# Nanobody recognition of a nematode fibronectin type I domain protein

The target is the abnormal cell migration protein 18-like fibronectin type I domain-containing protein from Tylenchomorpha; the sequence may represent a single domain. Its binding site consists mostly of strands, with a few loop residues, and mixes aromatic, aliphatic and polar side chains.

Target sequence: MESKIKTILTLITLFALIANIYGQGVCVHQGKEYRNGEEWTYRSFIMRCDVHHNYWQTKVVACVSLMGDRIPVGGQKSDRHGLWKCIQDPSGNTRLVQE

Starting nanobody: QVQLVESGGGLVQPGGSLRLSCAASGSTFSIYSMGWYRQAPGKQRELVAHISSSGKTIYADSVKGRFTISRDNAKNTVYLQMNSLKPEDTAVYYCNEKDYIFRPGYDGGPGGEDSWGQGTQVTVSS

In silico complex, binder last:
């Protein structure tokens, strides 16, 4: 019983160490490192780091309007200057549009 | 890479006028929105005026009715006409190009930081 418990605890510790190593994977954008799920602002866009088992990618998740409002991709928001839309077009580009 | 050069600043008395220019060199000026910002000593940089690629304008409340932003796409230039100047308008004025398009192959890589010029000093003093 005690030997089996030590073996199980060793496997759990090793699995936690391996998971921690993978959880420390990073995205790189413009020479800066970002952790999985971390967001940052680039120009008028909010980026997110998505780390997968054997690759990472950066995605646009929102636009930032001129007045600083977060607008999710596919969404829109009005301010005192008008309507702002965050649009992903068929070519894969994301656009902040002022109407 | 776009380069921005501001000009037209100087010393002016209260109530006077100045016209700032911002010349852009590089790629496709006509598809970008342009903005004027200012920074006074000890303060954060603030938006003064913004003009979209289609000519829609936005002004800070403190300058509405006194300042006019315009653009000349043929000359790749944006202007700020400043009238009825006040001492509180004293600042370094910067222009900035706003690229409202994220292109994954270009912007997802190492390039693509916003460009700012060195600015032009405007001093309003009696």
């Amino acid at each position: 019983m005690e030997s089996k418990i030590k073996t199980i605890l060793t496997l759990i510790t090793l699995f936690a160490l391996i998971a921690n190593i993978y959880g420390q994977g990073v995205c790189v954008h413009q020479g800066k490192e970002y952790r999985n799920g971390e967001e940052w602002t680039y120009r008028s866009f909010i980026m997110r780091c998505d780390v997968h088992h054997n690759y990472w990618q950066t995605k646009v998740v929102a636009c930032v309007s001129l007045m600083g409002d977060r607008i999710p991709v596919g969404g829109q928001k009005s301010d005192r200057h008008g309507l702002w839309k965050c649009i992903q077009d068929p070519s894969g580009n994301t656009r902040l549009v002022q109407e | 890479q776009v380069q921005l050069v501001e000009s037209g600043g100087g010393l002016v008395q209260p109530g006077g006028s100045l016209r700032l220019s911002c010349a852009a060199s590089g790629s496709t000026f006509s598809i970008y929105s342009m903005g004027w910002y200012r920074q006074a000593p000890g303060k954060q940089r603030e938006l003064v005026a913004h003009i979209s690629s289609s000519g829609k304008t936005i002004y800070a409340d403190s300058v509405k009715g006194r300042f006019t932003i315009s653009r000349d796409n043929a000359k790749n230039t944006v202007y700020l006409q400043m009238n009825s100047l006040k001492p509180e308008d004293t600042a370094v004025y910067y222009c900035n190009e706003k690229d409202y398009i994220f292109r994954p192959g270009y912007d997802g890589g190492p390039g693509g930081e916003d460009s700012w010029g060195q600015g032009t000093q405007v001093t309003v003093s009696s």

Numbering is sequential along each chain and follows no antibody scheme. All structures and outcomes here come from computation, not experiment. Each candidate carries edits to the template, the best nanobody so far.

## 1. Candidate p.Phe102Leu/p.Asp107Ser

Within the binder, the p.Phe102Leu/p.Asp107Ser change greatly decreases predicted affinity. In the template's CDR3 loop, Phe102 nestles against target Tyr42, Phe45, Met47 and Val60, while Asp107 forms a salt bridge with target Arg43. The candidate yields no reliable pose. Leucine may cover that hydrophobic patch poorly, but either edit could be responsible.

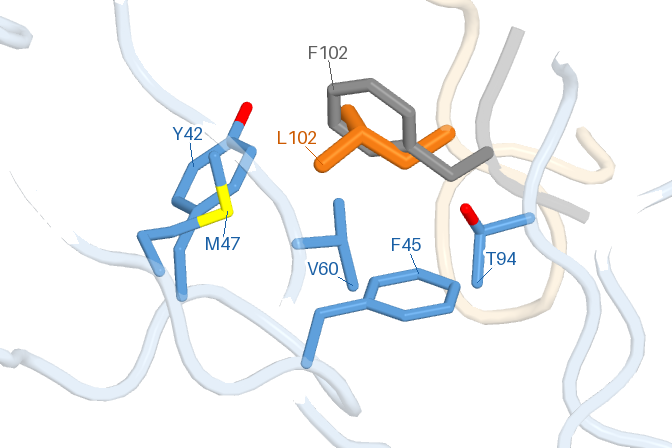
Binder edit p.Phe102Leu beside target Tyr42, Phe45, Met47 and Val60, with the old side chain gray, the new one orange and target residues blue. These views use one predicted model apiece and draw its polar contacts as dashes; the text counts only contacts that most of the models share.

## 2. Candidate p.Tyr100Phe/p.Gly108Tyr

After p.Tyr100Phe/p.Gly108Tyr, the binder is predicted to hold on about as tightly as the template, which stays. In CDR3, Phe100 keeps tyrosine's contacts with target Ser44 and Leu96, suggesting that the hydroxyl is dispensable. Tyr108 adds packing and a hydrogen bond at target Thr58, without net benefit.

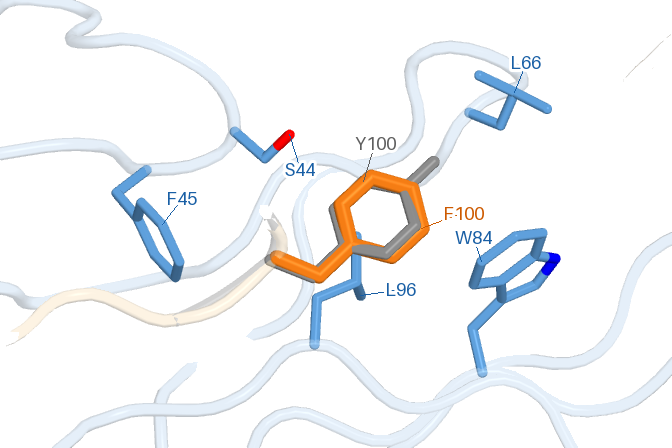
Binder edit p.Tyr100Phe near target Ser44, Phe45 and Leu96.

## 3. Candidate p.Gly108Pro

With p.Gly108Pro, the binder is likely on par with the template, which is retained. Glycine only grazes target His29 and Thr58, and proline only grazes target Tyr42 and Arg43. A few contacts elsewhere in CDR3 lapse, but this peripheral position appears tolerant.

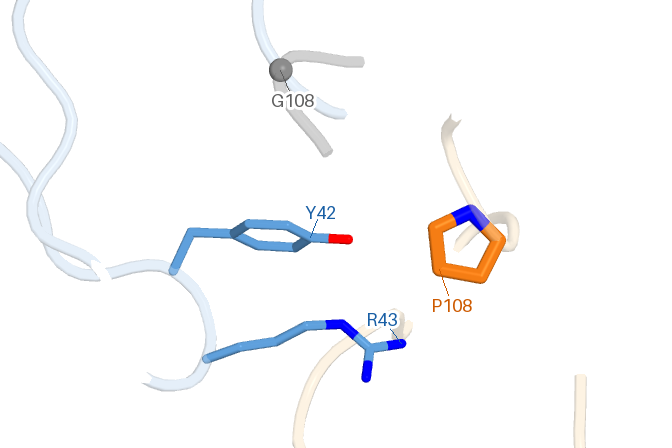
Binder edit p.Gly108Pro near target Tyr42 and Arg43, with the old binder overlaid on the new pose.

## 4. Candidate p.Tyr106Ser/p.Asp114Glu

Against the target, the p.Tyr106Ser/p.Asp114Glu form is predicted to perform better and becomes the template. CDR3 residue 106 makes no lasting target contact in either form, and Glu114 gives up aspartate's salt bridge to target Arg43. These contacts do not explain the gain.

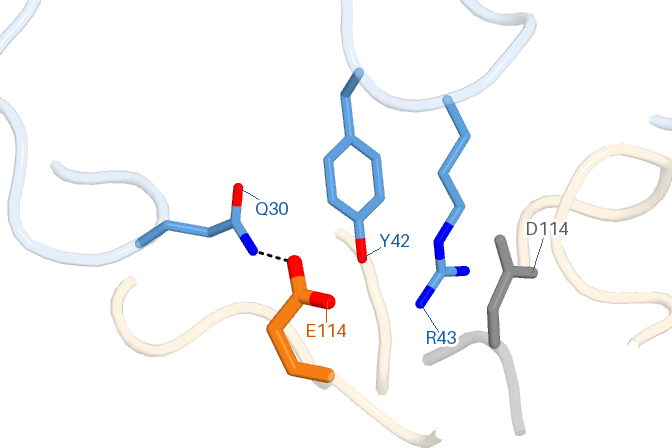
Binder edit p.Asp114Glu near target Tyr42 and Arg43, with the old binder overlaid on the new pose.

## 5. Candidate p.Lys98Asn/p.Phe102Gly

The p.Lys98Asn/p.Phe102Gly change sharply lowers the binder's predicted affinity, and no dependable pose emerges. The template's Lys98, in CDR3, lies against target Arg43, and its Phe102 covers the hydrophobic patch. Glycine has no side chain to offer that patch, a plausible cause, although neither edit is isolated.

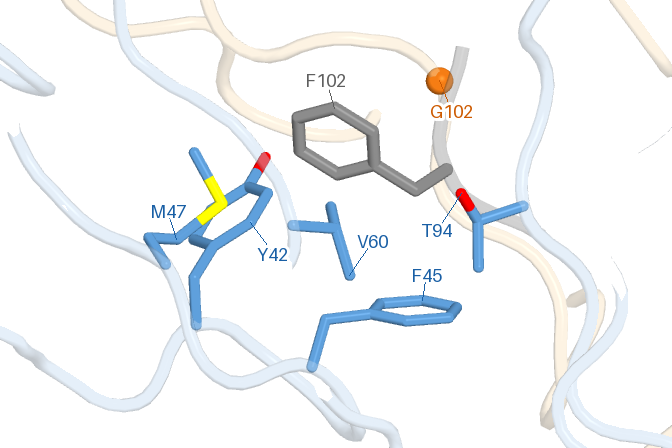
Binder edit p.Phe102Gly near target Tyr42, Phe45, Met47 and Val60, with the candidate overlaid on the earlier pose.

## 6. Candidate p.Asn96Asp

After p.Asn96Asp, the modelled binder holds on more tightly, and the edit is carried forward. Asn96, at the base of CDR3, has no persistent target contact. Aspartate, nearly the same shape but negatively charged, forms a salt bridge with target Arg43, the probable source of the gain.

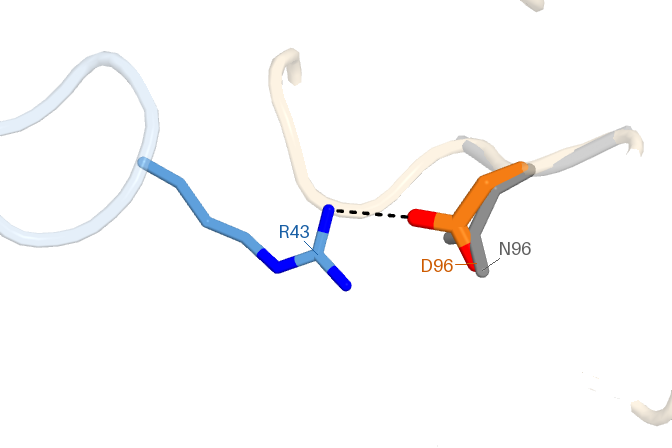
Binder edit p.Asn96Asp beside target Arg43.

## 7. Candidate p.Lys98Asp

The p.Lys98Asp edit likely makes a far poorer binder than the template. Lysine rests against target Arg43 despite their like charges. Aspartate keeps contact and removes that repulsion, and binder Glu114 even gains a salt bridge to the arginine. Binder His50, however, loses target Trp84. Lysine's length may matter more here than charge complementarity.

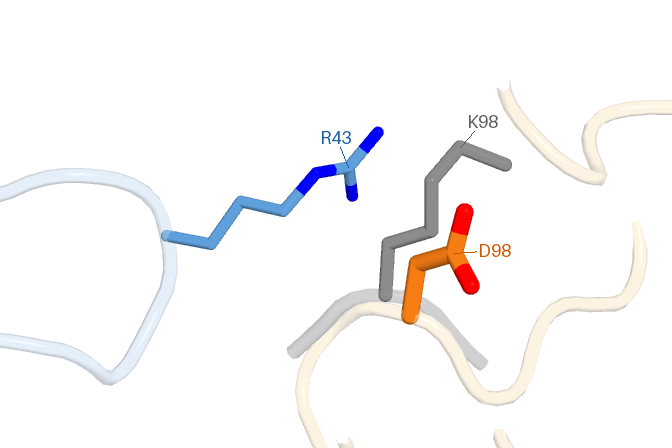
Binder edit p.Lys98Asp beside target Arg43.

## 8. Candidate p.Tyr100Ala

The p.Tyr100Ala form is predicted to perform far worse than the template. Alanine preserves the main-chain hydrogen bond to target Leu96, tyrosine's only steady contact in this template, but binder His50 again parts from target Trp84. The ring may support the surrounding interface indirectly.

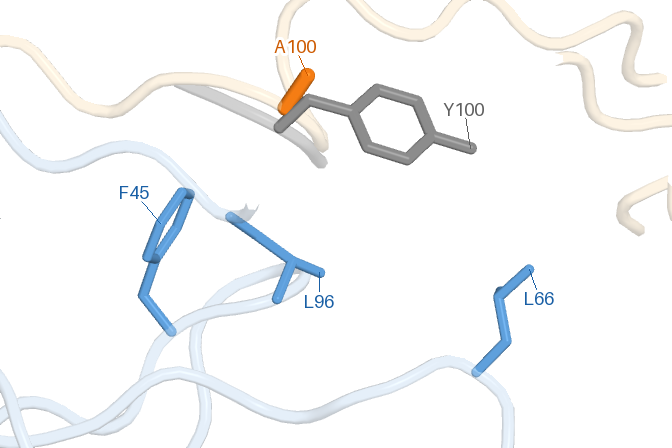
Binder edit p.Tyr100Ala near target Phe45, Leu66 and Leu96.

## 9. Candidate p.Ile58Leu/p.Asp99Val

Within the binder, p.Ile58Leu/p.Asp99Val greatly reduces computed affinity. In CDR2, Leu58 keeps target His81 but trades target Trp84 for Leu66. In CDR3, Val99 cannot maintain aspartate's salt bridge to target Arg43, and the bridge from binder Asp96 also disappears. New backbone hydrogen bonds apparently fail to compensate, though the edits cannot be judged separately.

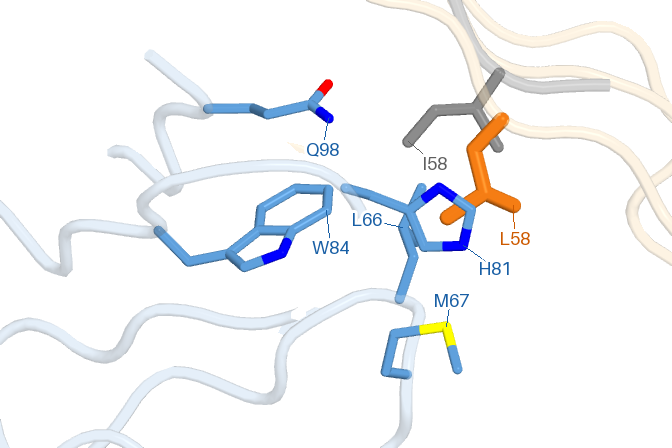
Binder edit p.Ile58Leu near target Leu66, His81 and Trp84.

## 10. Candidate p.Ile31Leu

After p.Ile31Leu, the binder is expected to hold on about as tightly as the template, which stands. In CDR1, isoleucine only brushes target Arg95, whereas leucine hydrogen-bonds to it through its own backbone. The choice between these isomers seems to matter little.

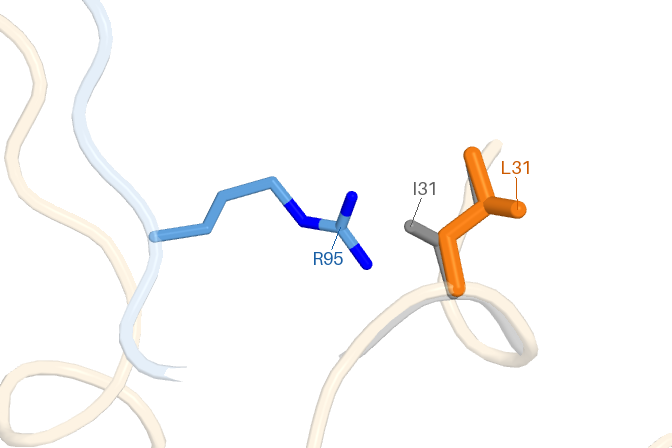
Binder edit p.Ile31Leu beside target Arg95.

## 11. Candidate p.Lys98Gln/p.Ile101Thr

With p.Lys98Gln/p.Ile101Thr, the binder is likely poorer than the template. Gln98 replaces charge repulsion with a hydrogen bond to target Arg43, but the smaller, polar Thr101 largely loses isoleucine's packing against target Arg95. Binder His50 also loses target Trp84. Either edit may account for the decline.

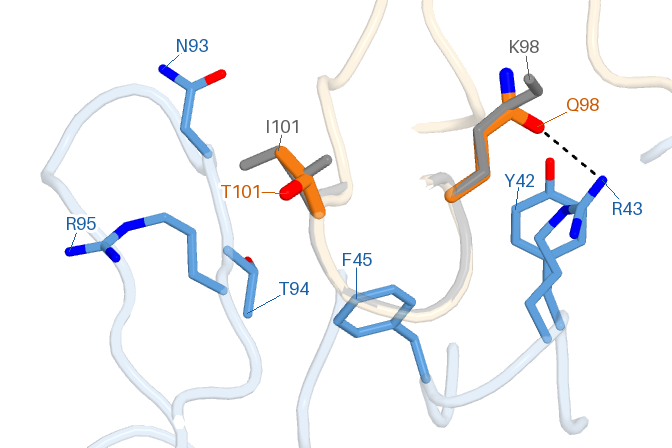
Binder edits p.Lys98Gln/p.Ile101Thr near target Arg43 and Arg95.

## 12. Candidate p.Tyr32Leu/p.Asp107Asn

Against the target, the p.Tyr32Leu/p.Asp107Asn form performs better in the prediction and becomes the template. In CDR1, Leu32 relinquishes tyrosine's contact with target Arg95. Binder Asp107 by now lies against target Trp56 and hydrogen-bonds through its backbone to target Thr58; asparagine does the same. Binder Ile101 and Arg103 regain target Asn93, perhaps reflecting a better-seated loop.

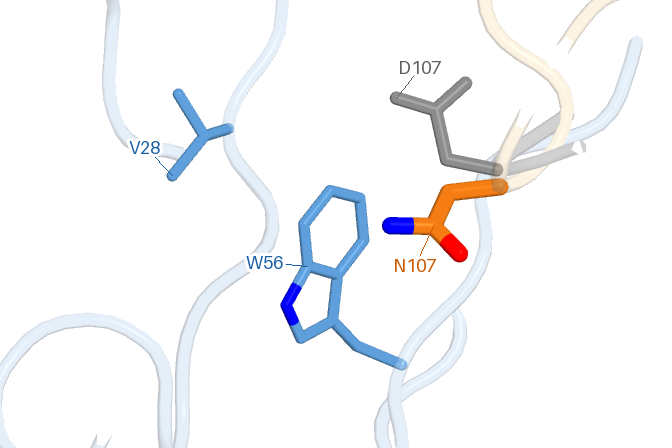
Binder edit p.Asp107Asn near target Val28 and Trp56.

## 13. Candidate p.Tyr100Gly/p.Asn107Gly

The p.Tyr100Gly/p.Asn107Gly change severely decreases predicted affinity, leaving no credible pose. In the template, these residues make main-chain hydrogen bonds to target Leu96 and Thr58, respectively. Glycine could form such bonds, but losing both side chains probably leaves CDR3 too flexible and poorly packed.

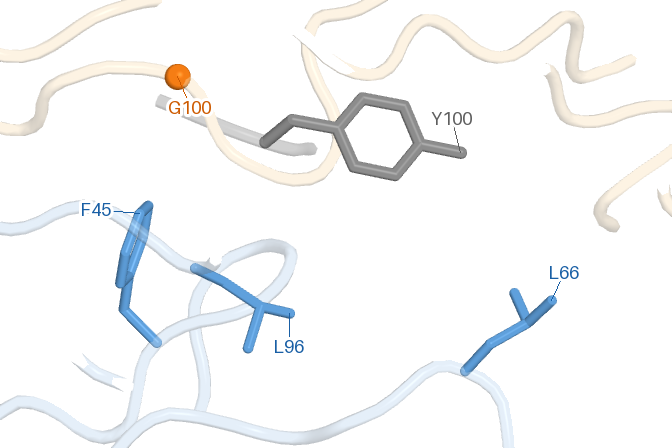
Binder edit p.Tyr100Gly near target Phe45, Leu66 and Leu96.

## 14. Candidate p.Lys56Leu/p.Tyr100Thr

After p.Lys56Leu/p.Tyr100Thr, the modelled binder holds on far more loosely than the template. In CDR2, Leu56 still touches target Gln98 and Glu99 but lacks lysine's hydrogen bond to the latter's backbone. Thr100 keeps the bond to target Leu96 and packs against it, yet binder His50 loses target Trp84 and Gln98. This resembles the alanine result, although both edits may contribute.

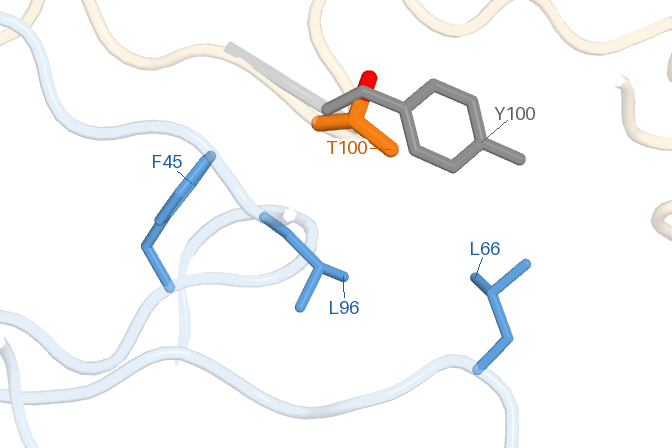
Binder edit p.Tyr100Thr near target Phe45, Leu66 and Leu96.

## 15. Candidate p.Asp96Gly/p.Gly108Ser

The p.Asp96Gly/p.Gly108Ser pair likely gives a much poorer binder, with no trustworthy pose. The template's Asp96 pairs with target Arg43, and its Gly108 backbone bonds to target Thr58. Because earlier templates tolerate larger residues at 108, suspicion falls on the loss of aspartate, without proof.

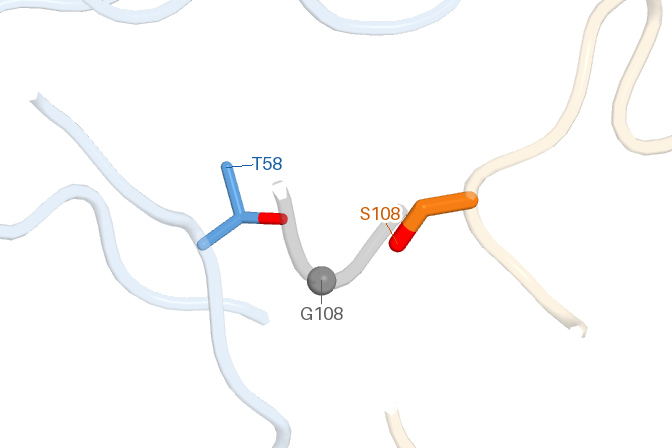
Binder edit p.Gly108Ser near target Thr58, with the candidate overlaid on the earlier pose.

## 16. Candidate p.Tyr100Asp

The p.Tyr100Asp form is predicted to perform far worse than the template. The main-chain bond to target Leu96 survives, but binder His50 loses target Trp84, and both it and binder Ser52 lose target Gln98. A short, charged side chain seems a poor substitute for a ring in these hydrophobic surroundings.

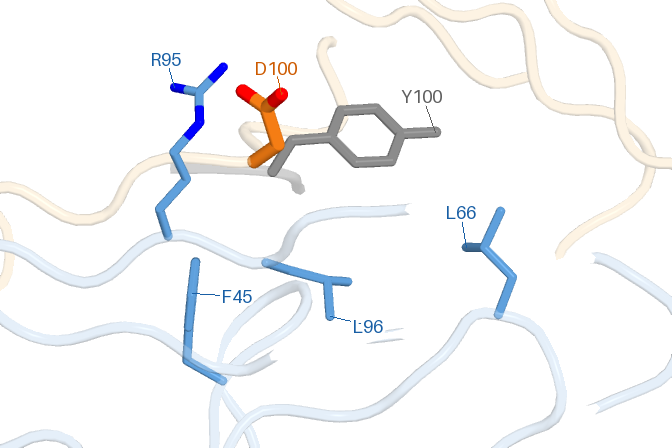
Binder edit p.Tyr100Asp near target Phe45, Leu66 and Leu96.

## 17. Candidate p.Asn107Asp/p.Gly109Ser

Within the binder, p.Asn107Asp/p.Gly109Ser leaves predicted affinity essentially unaltered, and the template stays. Asp107 still lies against target Trp56, and both edited CDR3 positions keep their backbone bonds to target Thr58. Charge at 107 therefore seems unimportant, hinting that p.Tyr32Leu drives the gain in candidate 12.

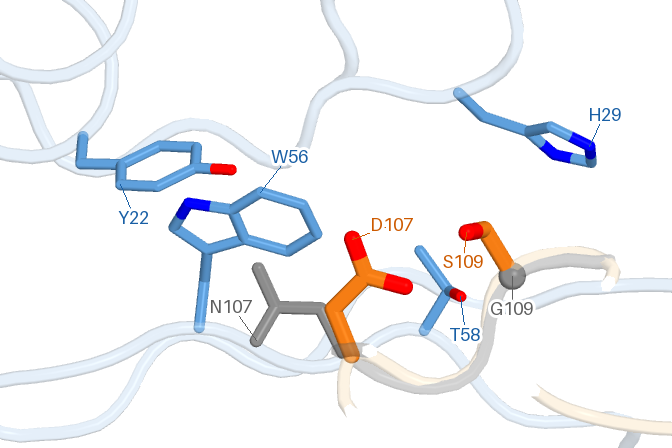
Binder edits p.Asn107Asp/p.Gly109Ser near target Trp56 and Thr58.

## What the target wants from a binder

The best design is candidate 12, carrying p.Tyr32Leu/p.Asn96Asp/p.Tyr106Ser/p.Asp107Asn/p.Asp114Glu. It is predicted to bind far better than the starting nanobody, with a confidently modelled interface.

Final nanobody: QVQLVESGGGLVQPGGSLRLSCAASGSTFSILSMGWYRQAPGKQRELVAHISSSGKTIYADSVKGRFTISRDNAKNTVYLQMNSLKPEDTAVYYCDEKDYIFRPGSNGGPGGEESWGQGTQVTVSS

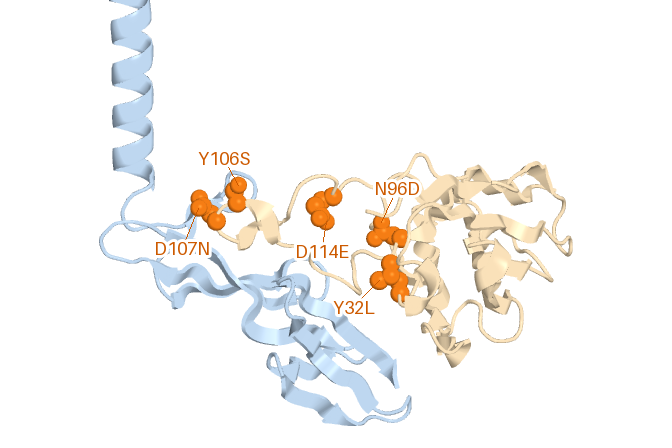
The final complex, with the target pale blue, the binder pale orange and side chains that differ from the start as orange spheres.

The predictions favor a CDR3 that pairs its backbone with the target's strands, from binder positions 100 and 102 to target Leu96 and Thr94, and from 107–109 to target Thr58. They favor an aromatic ring at binder position 100, and retaining Phe102 on the patch of target Tyr42, Phe45, Met47 and Val60, although Phe102 is never edited alone. Around target Arg43, they favor an acid at binder position 96 and the long lysine at 98.

Paired edits more tentatively support keeping binder Asp99, hydrophobic Ile58 and Ile101, and Lys56 for its hydrogen bond. Binder His50 contacts target Trp84 and Gln98, and several poorer candidates lose one or both contacts. Binder positions 31 and 107–109 allow some variation.

The predictions disfavor small or charged replacements for binder Tyr100, shrinking binder Phe102, and aspartate at binder position 98, where an apparently complementary charge gives a much poorer modelled result.